User: The target is an autophagy-related protein from Steinernema.

Target sequence: MQRVSVFQWEHSLKERLADAEHILTESSGERVPVVVERVSQSNLQPIIRKNHAIPVHWNFMTFIMFVRKWLRLKPEESLVCIVNETIPSMTTTMGEIYKSHKQEDKFVYFHYCEENVFG

Starting nanobody binder, numbered sequentially along the chain: QVQLQESGGGLVQAGGSLRLSCAASGNISSKRRMGWYRQAPGKEREFVAGITDDQIYYADSVKGRFTISRDNAKNTVYLQMNSLKPEDTAVYYCAARTPHSDNWYWGQGTQVTVSS

Predicted complex (target, then binder):
Amino acid sequence: MQRVSVFQWEHSLKERLADAEHILTESSGERVPVVVERVSQSNLQPIIRKNHAIPVHWNFMTFIMFVRKWLRLKPEESLVCIVNETIPSMTTTMGEIYKSHKQEDKFVYFHYCEENVFG
Amino acid sequence: QVQLQESGGGLVQAGGSLRLSCAASGNISSKRRMGWYRQAPGKEREFVAGITDDQIYYADSVKGRFTISRDNAKNTVYLQMNSLKPEDTAVYYCAARTPHSDNWYWGQGTQVTVSS
């Protein structure tokens, strides 16, 4: 089951490819293009700029901590980040996730929500 | 140069239906993205449904209950809203985007209120 992407609704494939290729070129491959979107039923704060360049060597745990900082989450507030309807291991690198899950626009898509919204 | 006018909002009881219309005027391309966003009091504007030449998009919260369609002859986009819930209460905005820019055109909005 594929989640709806507002980023894909708002931007054409040509525009998304240009953005992703710019990220890859400007970072000399040290960063990967990532889209981060809120699940529509979530009450978490939206991240206004959805497209990001994320270091390839970050593990998923580091990425989650970064998203928590973006959202200014309190310690008691839960966060789940999903790619292709799965949750990667905390030790998987963003480079590995990108290779496994990038889409035709050269972005990898994460959706976030509270744990109770996911389950 | 593009003007959008929503209509069809109103008060309805939970479980009911409404049909919103958005008439576009001005210089709008047939390949433009047209859709609906909504904004509840105290919340940020959120995507509801959108239509392009080749694809239809729905927010997960409305999938299966709302249907977007368009009539190209009338330059009008419709949102059929079924099984309405109190959380659907919001001002609904029609939106259109030009294909070569980040410019979005917005209507003035139409109020939808769903009572329990």

Reply: Every structure and every effect on binding described here comes from computational prediction, not from a laboratory test.

User: The first trial is S101R, in the binder's CDR3. Would you expect it to loosen the hold on the target?

Reply: No, the predicted hold is about the same. Ser101 makes no lasting contact with the target, and the longer, positively charged arginine finds no partner either. The starting design remains the parent sequence, the best so far, on which the next mutation is made.

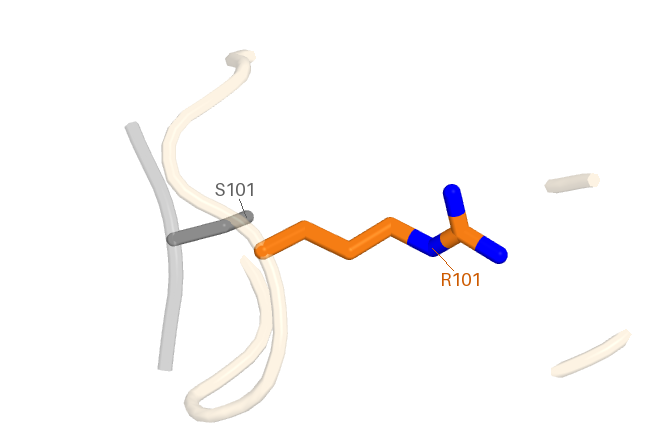
S101R, with no target residue near enough to draw; close-ups show the old side chain in gray, the new one in orange and target residues in blue. Each close-up shows one of several predicted models, with close polar atoms joined by dashes; some don't hold up in repeat predictions, and the text doesn't count them.

User: How does Y57S, in CDR2, look for predicted binding?

Reply: Poor; predicted binding deteriorates sharply. The binder's Tyr57 lies against the target's Val4, Gln8 and Trp9, whereas the serine variant cannot be placed reliably on the target. Serine keeps a hydroxyl but gives up the ring, so it probably leaves much of this patch uncovered. Tyr57 stays.

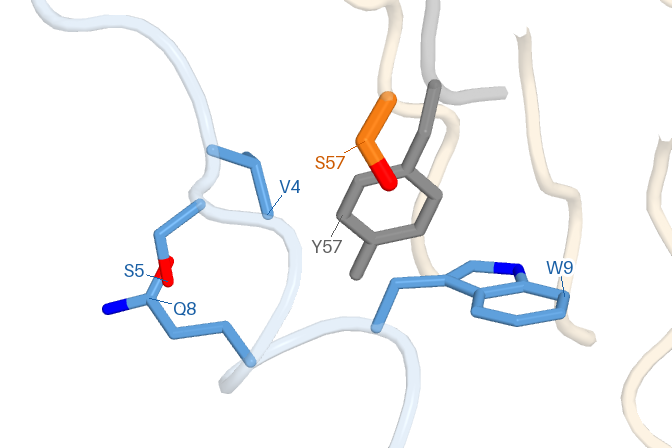
Y57S beside the target's Val4, Ser5, Gln8 and Trp9.

User: Which direction does modelled binding move with P99N, in CDR3?

Reply: Nowhere; it stays about flat in the prediction. Neither proline nor asparagine steadily touches the target. Elsewhere, the binder's Arg33 gains contact with the target's Glu10 and His11, while the binder's Ser61 loses its backbone hydrogen bond to the target's Ser40. The mutation is not kept.

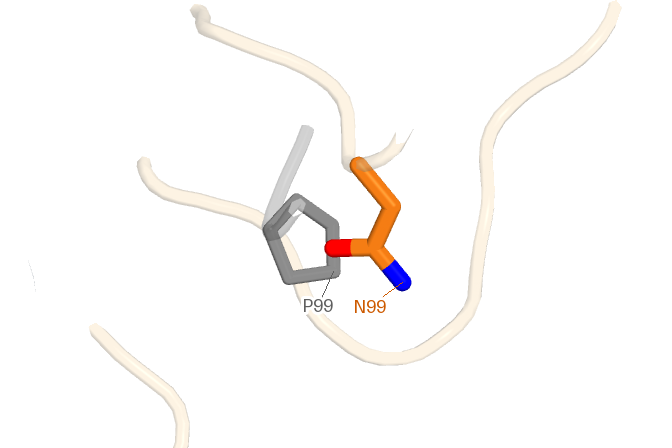
P99N, with no target residue close enough to be drawn.

User: Would you expect A59L, in CDR2, to loosen the binder's hold?

Reply: No, the computed hold is essentially unchanged. Ala59 only grazes the target's Ser40, and the larger leucine rests against it. Meanwhile, the salt bridge between the binder's Glu46 and the target's Arg38 disappears, which may offset any gain. The parent sequence stays as it is.

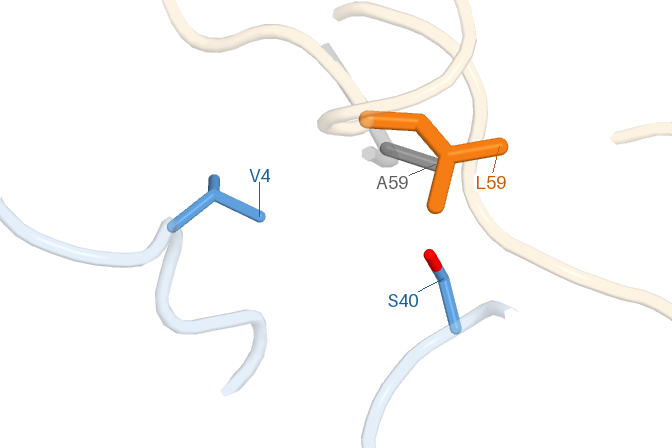
A59L near the target's Val4 and Ser40.

User: How does R33Y, in CDR1, look in the predictions?

Reply: Poor; binding is predicted to be far worse. The binder's Arg33 both lies against the target's Trp9 and hydrogen-bonds to its backbone. With tyrosine, no dependable bound arrangement emerges. A rigid ring probably cannot copy the way arginine's flexible chain runs along a neighbor and then donates a hydrogen bond from its tip. Arg33 is retained.

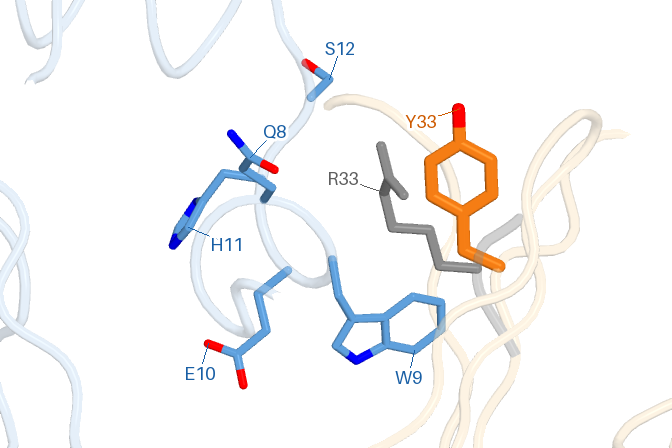
R33Y laid onto the earlier design's pose, with the target's Gln8, Trp9, Glu10, His11 and Ser12.

User: Which direction does predicted binding move with G35A, also in CDR1?

Reply: Steeply downward, according to the prediction. The binder's Gly35 just brushes the target's Trp9, and the alanine variant has no convincing placement on the target. Glycine's lack of a side chain may be what leaves room for the tryptophan, so that even a methyl group crowds it. Gly35 stays.

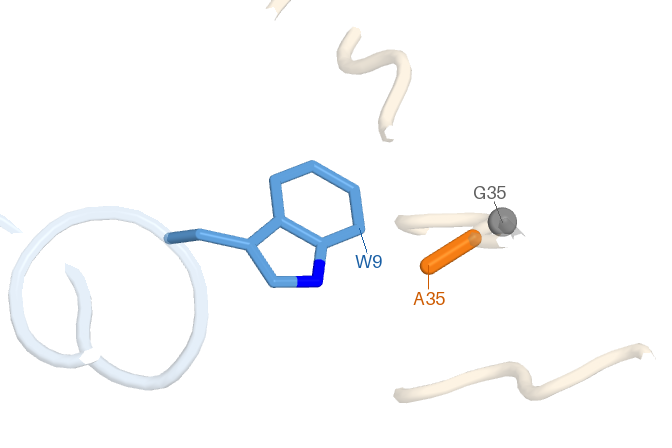
G35A next to the target's Trp9.

User: Would you expect Y57I to loosen the hold?

Reply: Yes, the modelled hold loosens greatly. Tyr57's contacts with the target's Val4, Gln8 and Trp9 give way to a complex too uncertain to interpret. Isoleucine is hydrophobic, but it is shorter and branched, which suggests that this patch needs tyrosine's shape as well as a nonpolar surface. The mutation is dropped.

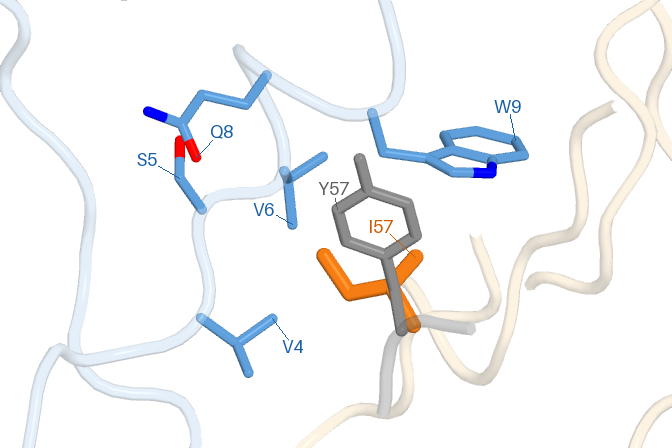
Y57I with the target's Val4, Ser5, Val6, Gln8 and Trp9.

User: How does the neighboring CDR2 mutation, Y58I, look for predicted binding?

Reply: Promising: predicted binding improves by a large margin. Both tyrosine and isoleucine only skim the target's Val4, so the contacts do not explain the gain. An effect on how the binder holds Tyr57 is conceivable, but that is speculation. Y58I enters the parent sequence.

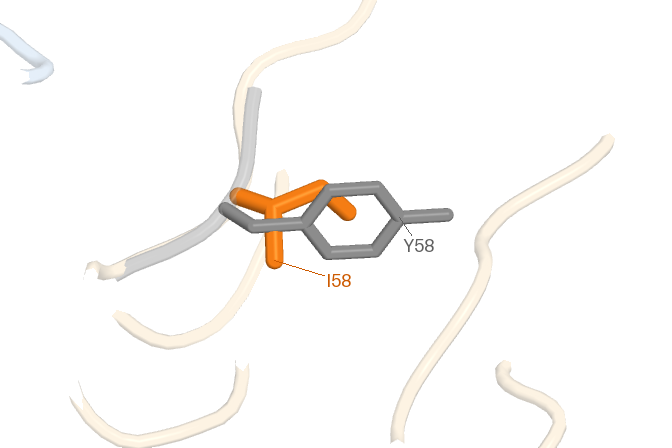
Y58I, with no target residue close enough to be drawn.

User: Which direction does modelled binding move with Y57R on this new parent sequence?

Reply: Downward, and the predicted drop is large. Tyr57 covers the target's Val4, Gln8 and Trp9, but with arginine the binder's position becomes uncertain. Arginine has length and a flat tip, yet it is charged and flexible, probably a poor substitute for a ring on this largely nonpolar patch. Tyr57 stays.

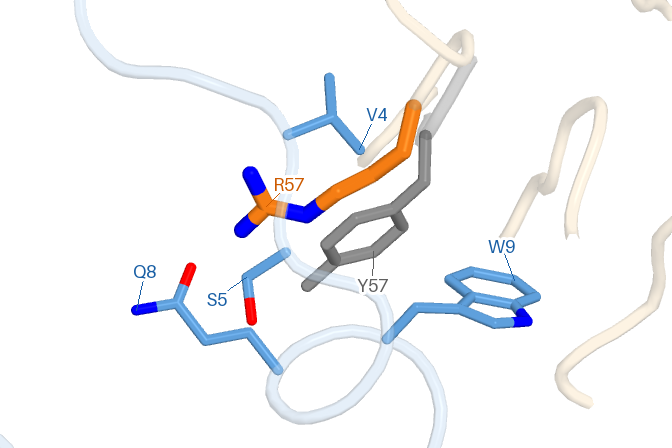
Y57R beside the target's Val4, Ser5, Gln8 and Trp9.

User: Would you expect D102R, in CDR3, to loosen the hold?

Reply: No, it is predicted to tighten it. Asp102 has no stable contact, whereas arginine rests against the target's Glu15 and forms a salt bridge with its Asp19. These acidic residues sit on a helix, so replacing a nearby negative charge with a positive one makes chemical sense. Although the binder's Ser61 loses its backbone hydrogen bond to the target's Ser40, D102R is carried forward.

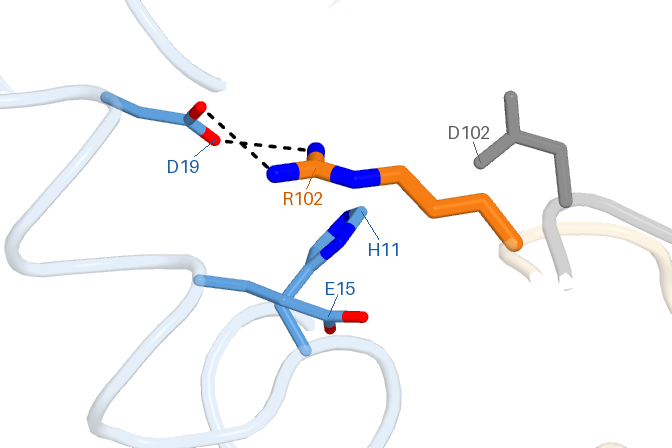
D102R with the target's His11, Glu15 and Asp19.

User: How does A59Q look in the predictions?

Reply: Promising: computed binding improves. In this parent sequence Ala59 grazes the target's Val4, while glutamine reaches Ser40. The binder's Arg33 also trades contact with the target's Ser12 for Glu10, and is no longer close to the like-charged Arg16.

Leucine also reaches Ser40 without a benefit, so a polar side chain may suit that loop better, though leucine is tested on a different parent sequence. A59Q is kept.

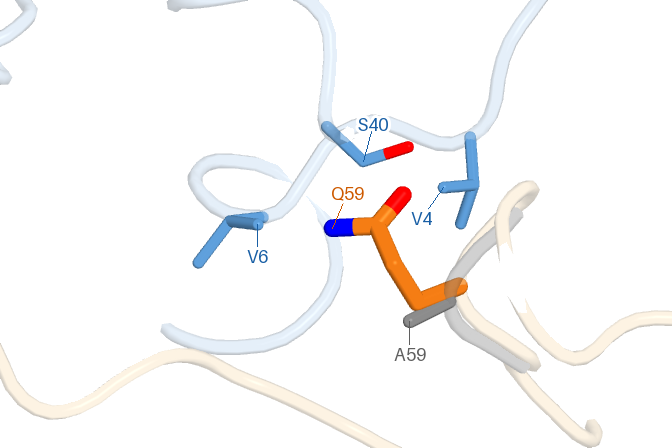
A59Q near the target's Val4, Val6 and Ser40.

User: Which direction does predicted binding move with R102A?

Reply: Nowhere much; the prediction stays level. The binder's Arg102 now forms salt bridges with both Glu15 and Asp19 of the target, and alanine has no lasting contact at all. Since losing those bridges costs so little, the gain from D102R may come mainly from removing aspartate near an acidic surface. With no improvement from alanine, Arg102 remains.

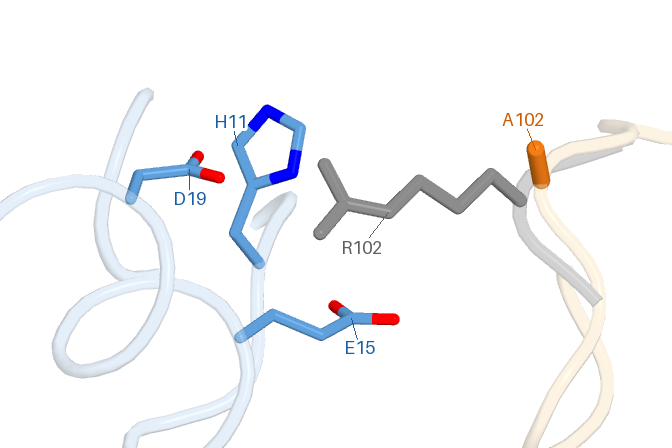
R102A with the target's His11, Glu15 and Asp19.

User: Would you expect I51K, in CDR2, to loosen the hold?

Reply: No, the expected hold hardly changes. Isoleucine and lysine both make only glancing contact with the target's Trp9. The binder's Arg33 leaves the target's Glu10 and returns to Ser12 and the vicinity of Arg16. That reversal carries no clear penalty, so Arg33's shift is a doubtful explanation for the gain from A59Q. I51K is not adopted.

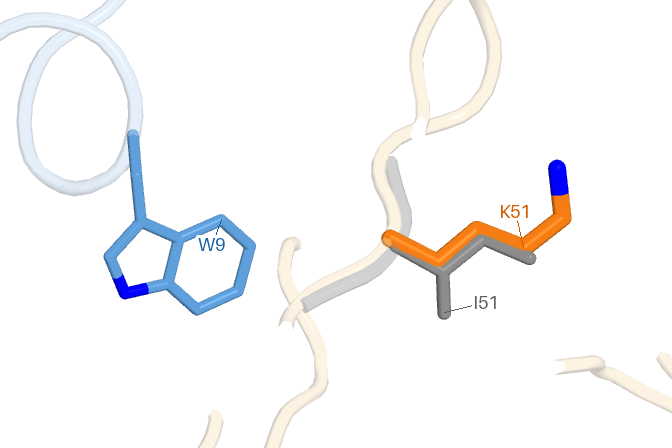
I51K near the target's Trp9.

User: How does Y57I look now that the parent sequence carries Y58I, A59Q and D102R?

Reply: Poor; predicted binding again falls a long way. This time the contacts can be read: isoleucine still meets the target's Val4 and Trp9, but loses tyrosine's contact with Gln8. It appears too short to span the whole patch, and the other mutations do not compensate. Tyr57 stays.

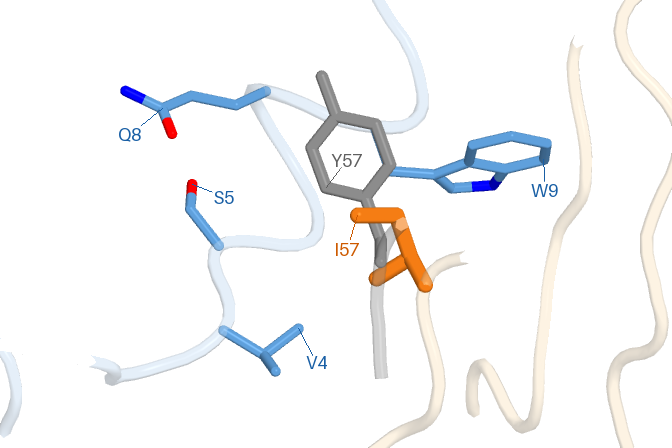
Y57I beside the target's Val4, Ser5, Gln8 and Trp9.

User: Which direction does modelled binding move with Y57M?

Reply: Far downward in the model. Methionine likewise keeps the target's Val4 and Trp9 but misses Gln8. The binder's Glu46 regains its salt bridge with the target's Arg38, and the binder's Asp60 meets Val4, without rescuing the design. Together with the serine, isoleucine and arginine variants, this points to a need for tyrosine's broad ring. The parent sequence is unchanged.

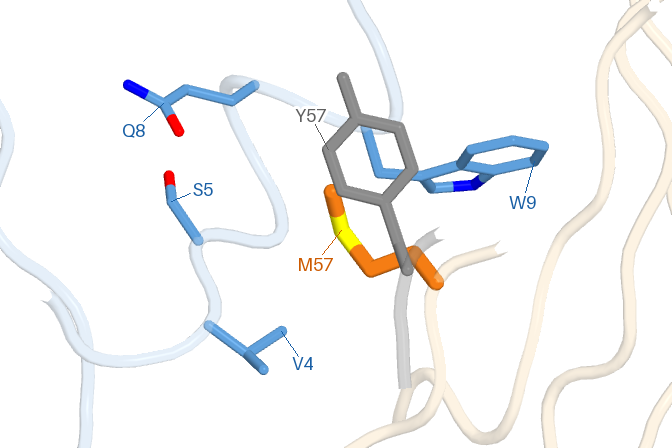
Y57M beside the target's Val4, Ser5, Gln8 and Trp9.

User: Would you expect W104F, in CDR3, to loosen the hold?

Reply: No, the predicted hold is much the same. Phenylalanine sits against the target's Trp9 and Glu10 just as the binder's tryptophan does, although the binder's Arg33 loses contact with Glu10. A smaller aromatic ring seems sufficient here, but it offers no advantage, so Trp104 is retained.

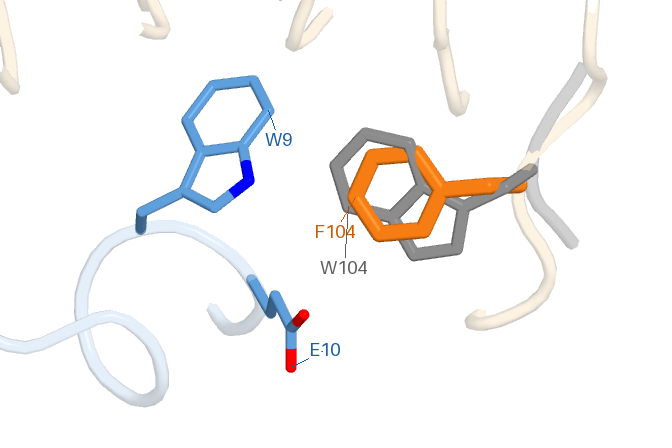
W104F against the target's Trp9 and Glu10.

User: How does G35P look for predicted binding?

Reply: Poor; the predicted loss is large. Gly35 lightly touches the target's Trp9, and the proline variant yields no trustworthy complex. Like alanine, proline adds bulk where there seems to be no room, and its ring may also distort the binder's backbone. Gly35 stays.

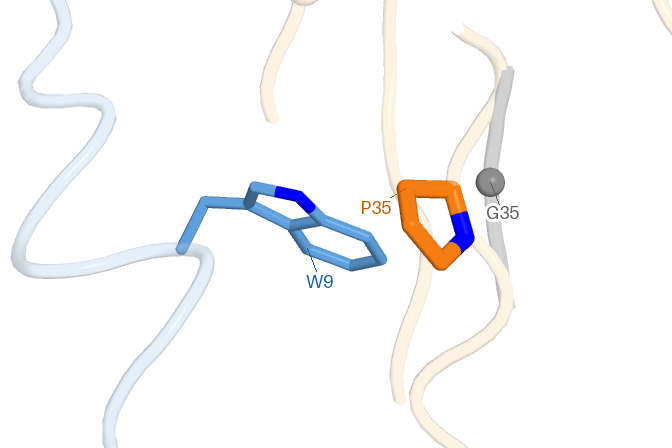
G35P laid onto the earlier design's pose, next to the target's Trp9.

User: Which design is best overall?

Reply: The one carrying Y58I, A59Q and D102R. It is predicted to bind far better than the starting design, and its interface is modelled with confidence.

Final sequence: QVQLQESGGGLVQAGGSLRLSCAASGNISSKRRMGWYRQAPGKEREFVAGITDDQIYIQDSVKGRFTISRDNAKNTVYLQMNSLKPEDTAVYYCAARTPHSRNWYWGQGTQVTVSS

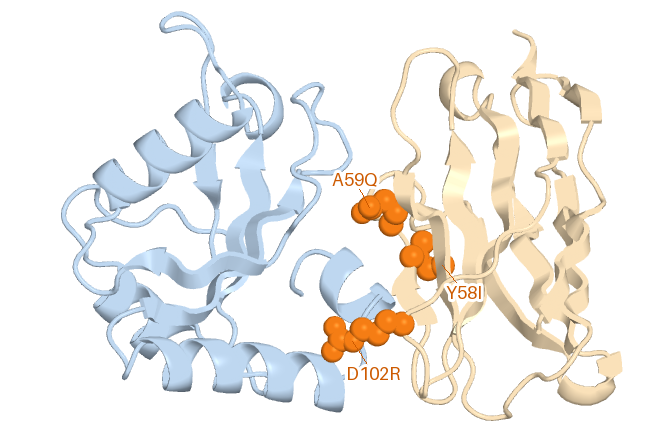
The whole final complex, with the target in pale blue, the binder in pale orange and side chains that differ from the start as orange spheres.

User: What does this target want from a binder?

Reply: The predictions favor a close fit around the target's Trp9, which is surrounded by the binder's Arg33, Tyr37, Phe47, Thr52, Tyr57 and Trp104. They favor tyrosine at binder position 57 to span the target's Val4, Gln8 and Trp9, arginine at 33 to hydrogen-bond to the Trp9 backbone, and glycine at 35, probably to leave space. At 104, either tryptophan or phenylalanine serves. Tyr37, Phe47 and Thr52 are never varied, so their importance is inferred from contacts alone.

The same is true of the binder's Arg97, which forms a salt bridge with the target's Glu15. Near that acidic helix, the predictions favor arginine over aspartate at binder position 102, with alanine doing about as well as arginine. They also favor glutamine at 59, against the target's Ser40, and isoleucine at 58, for reasons the contacts do not reveal. The substitutions tried at 51, 99 and 101 make little difference.

The predictions argue against nonaromatic replacements for Tyr57, tyrosine in place of Arg33, added bulk at 35, and a negative charge at 102.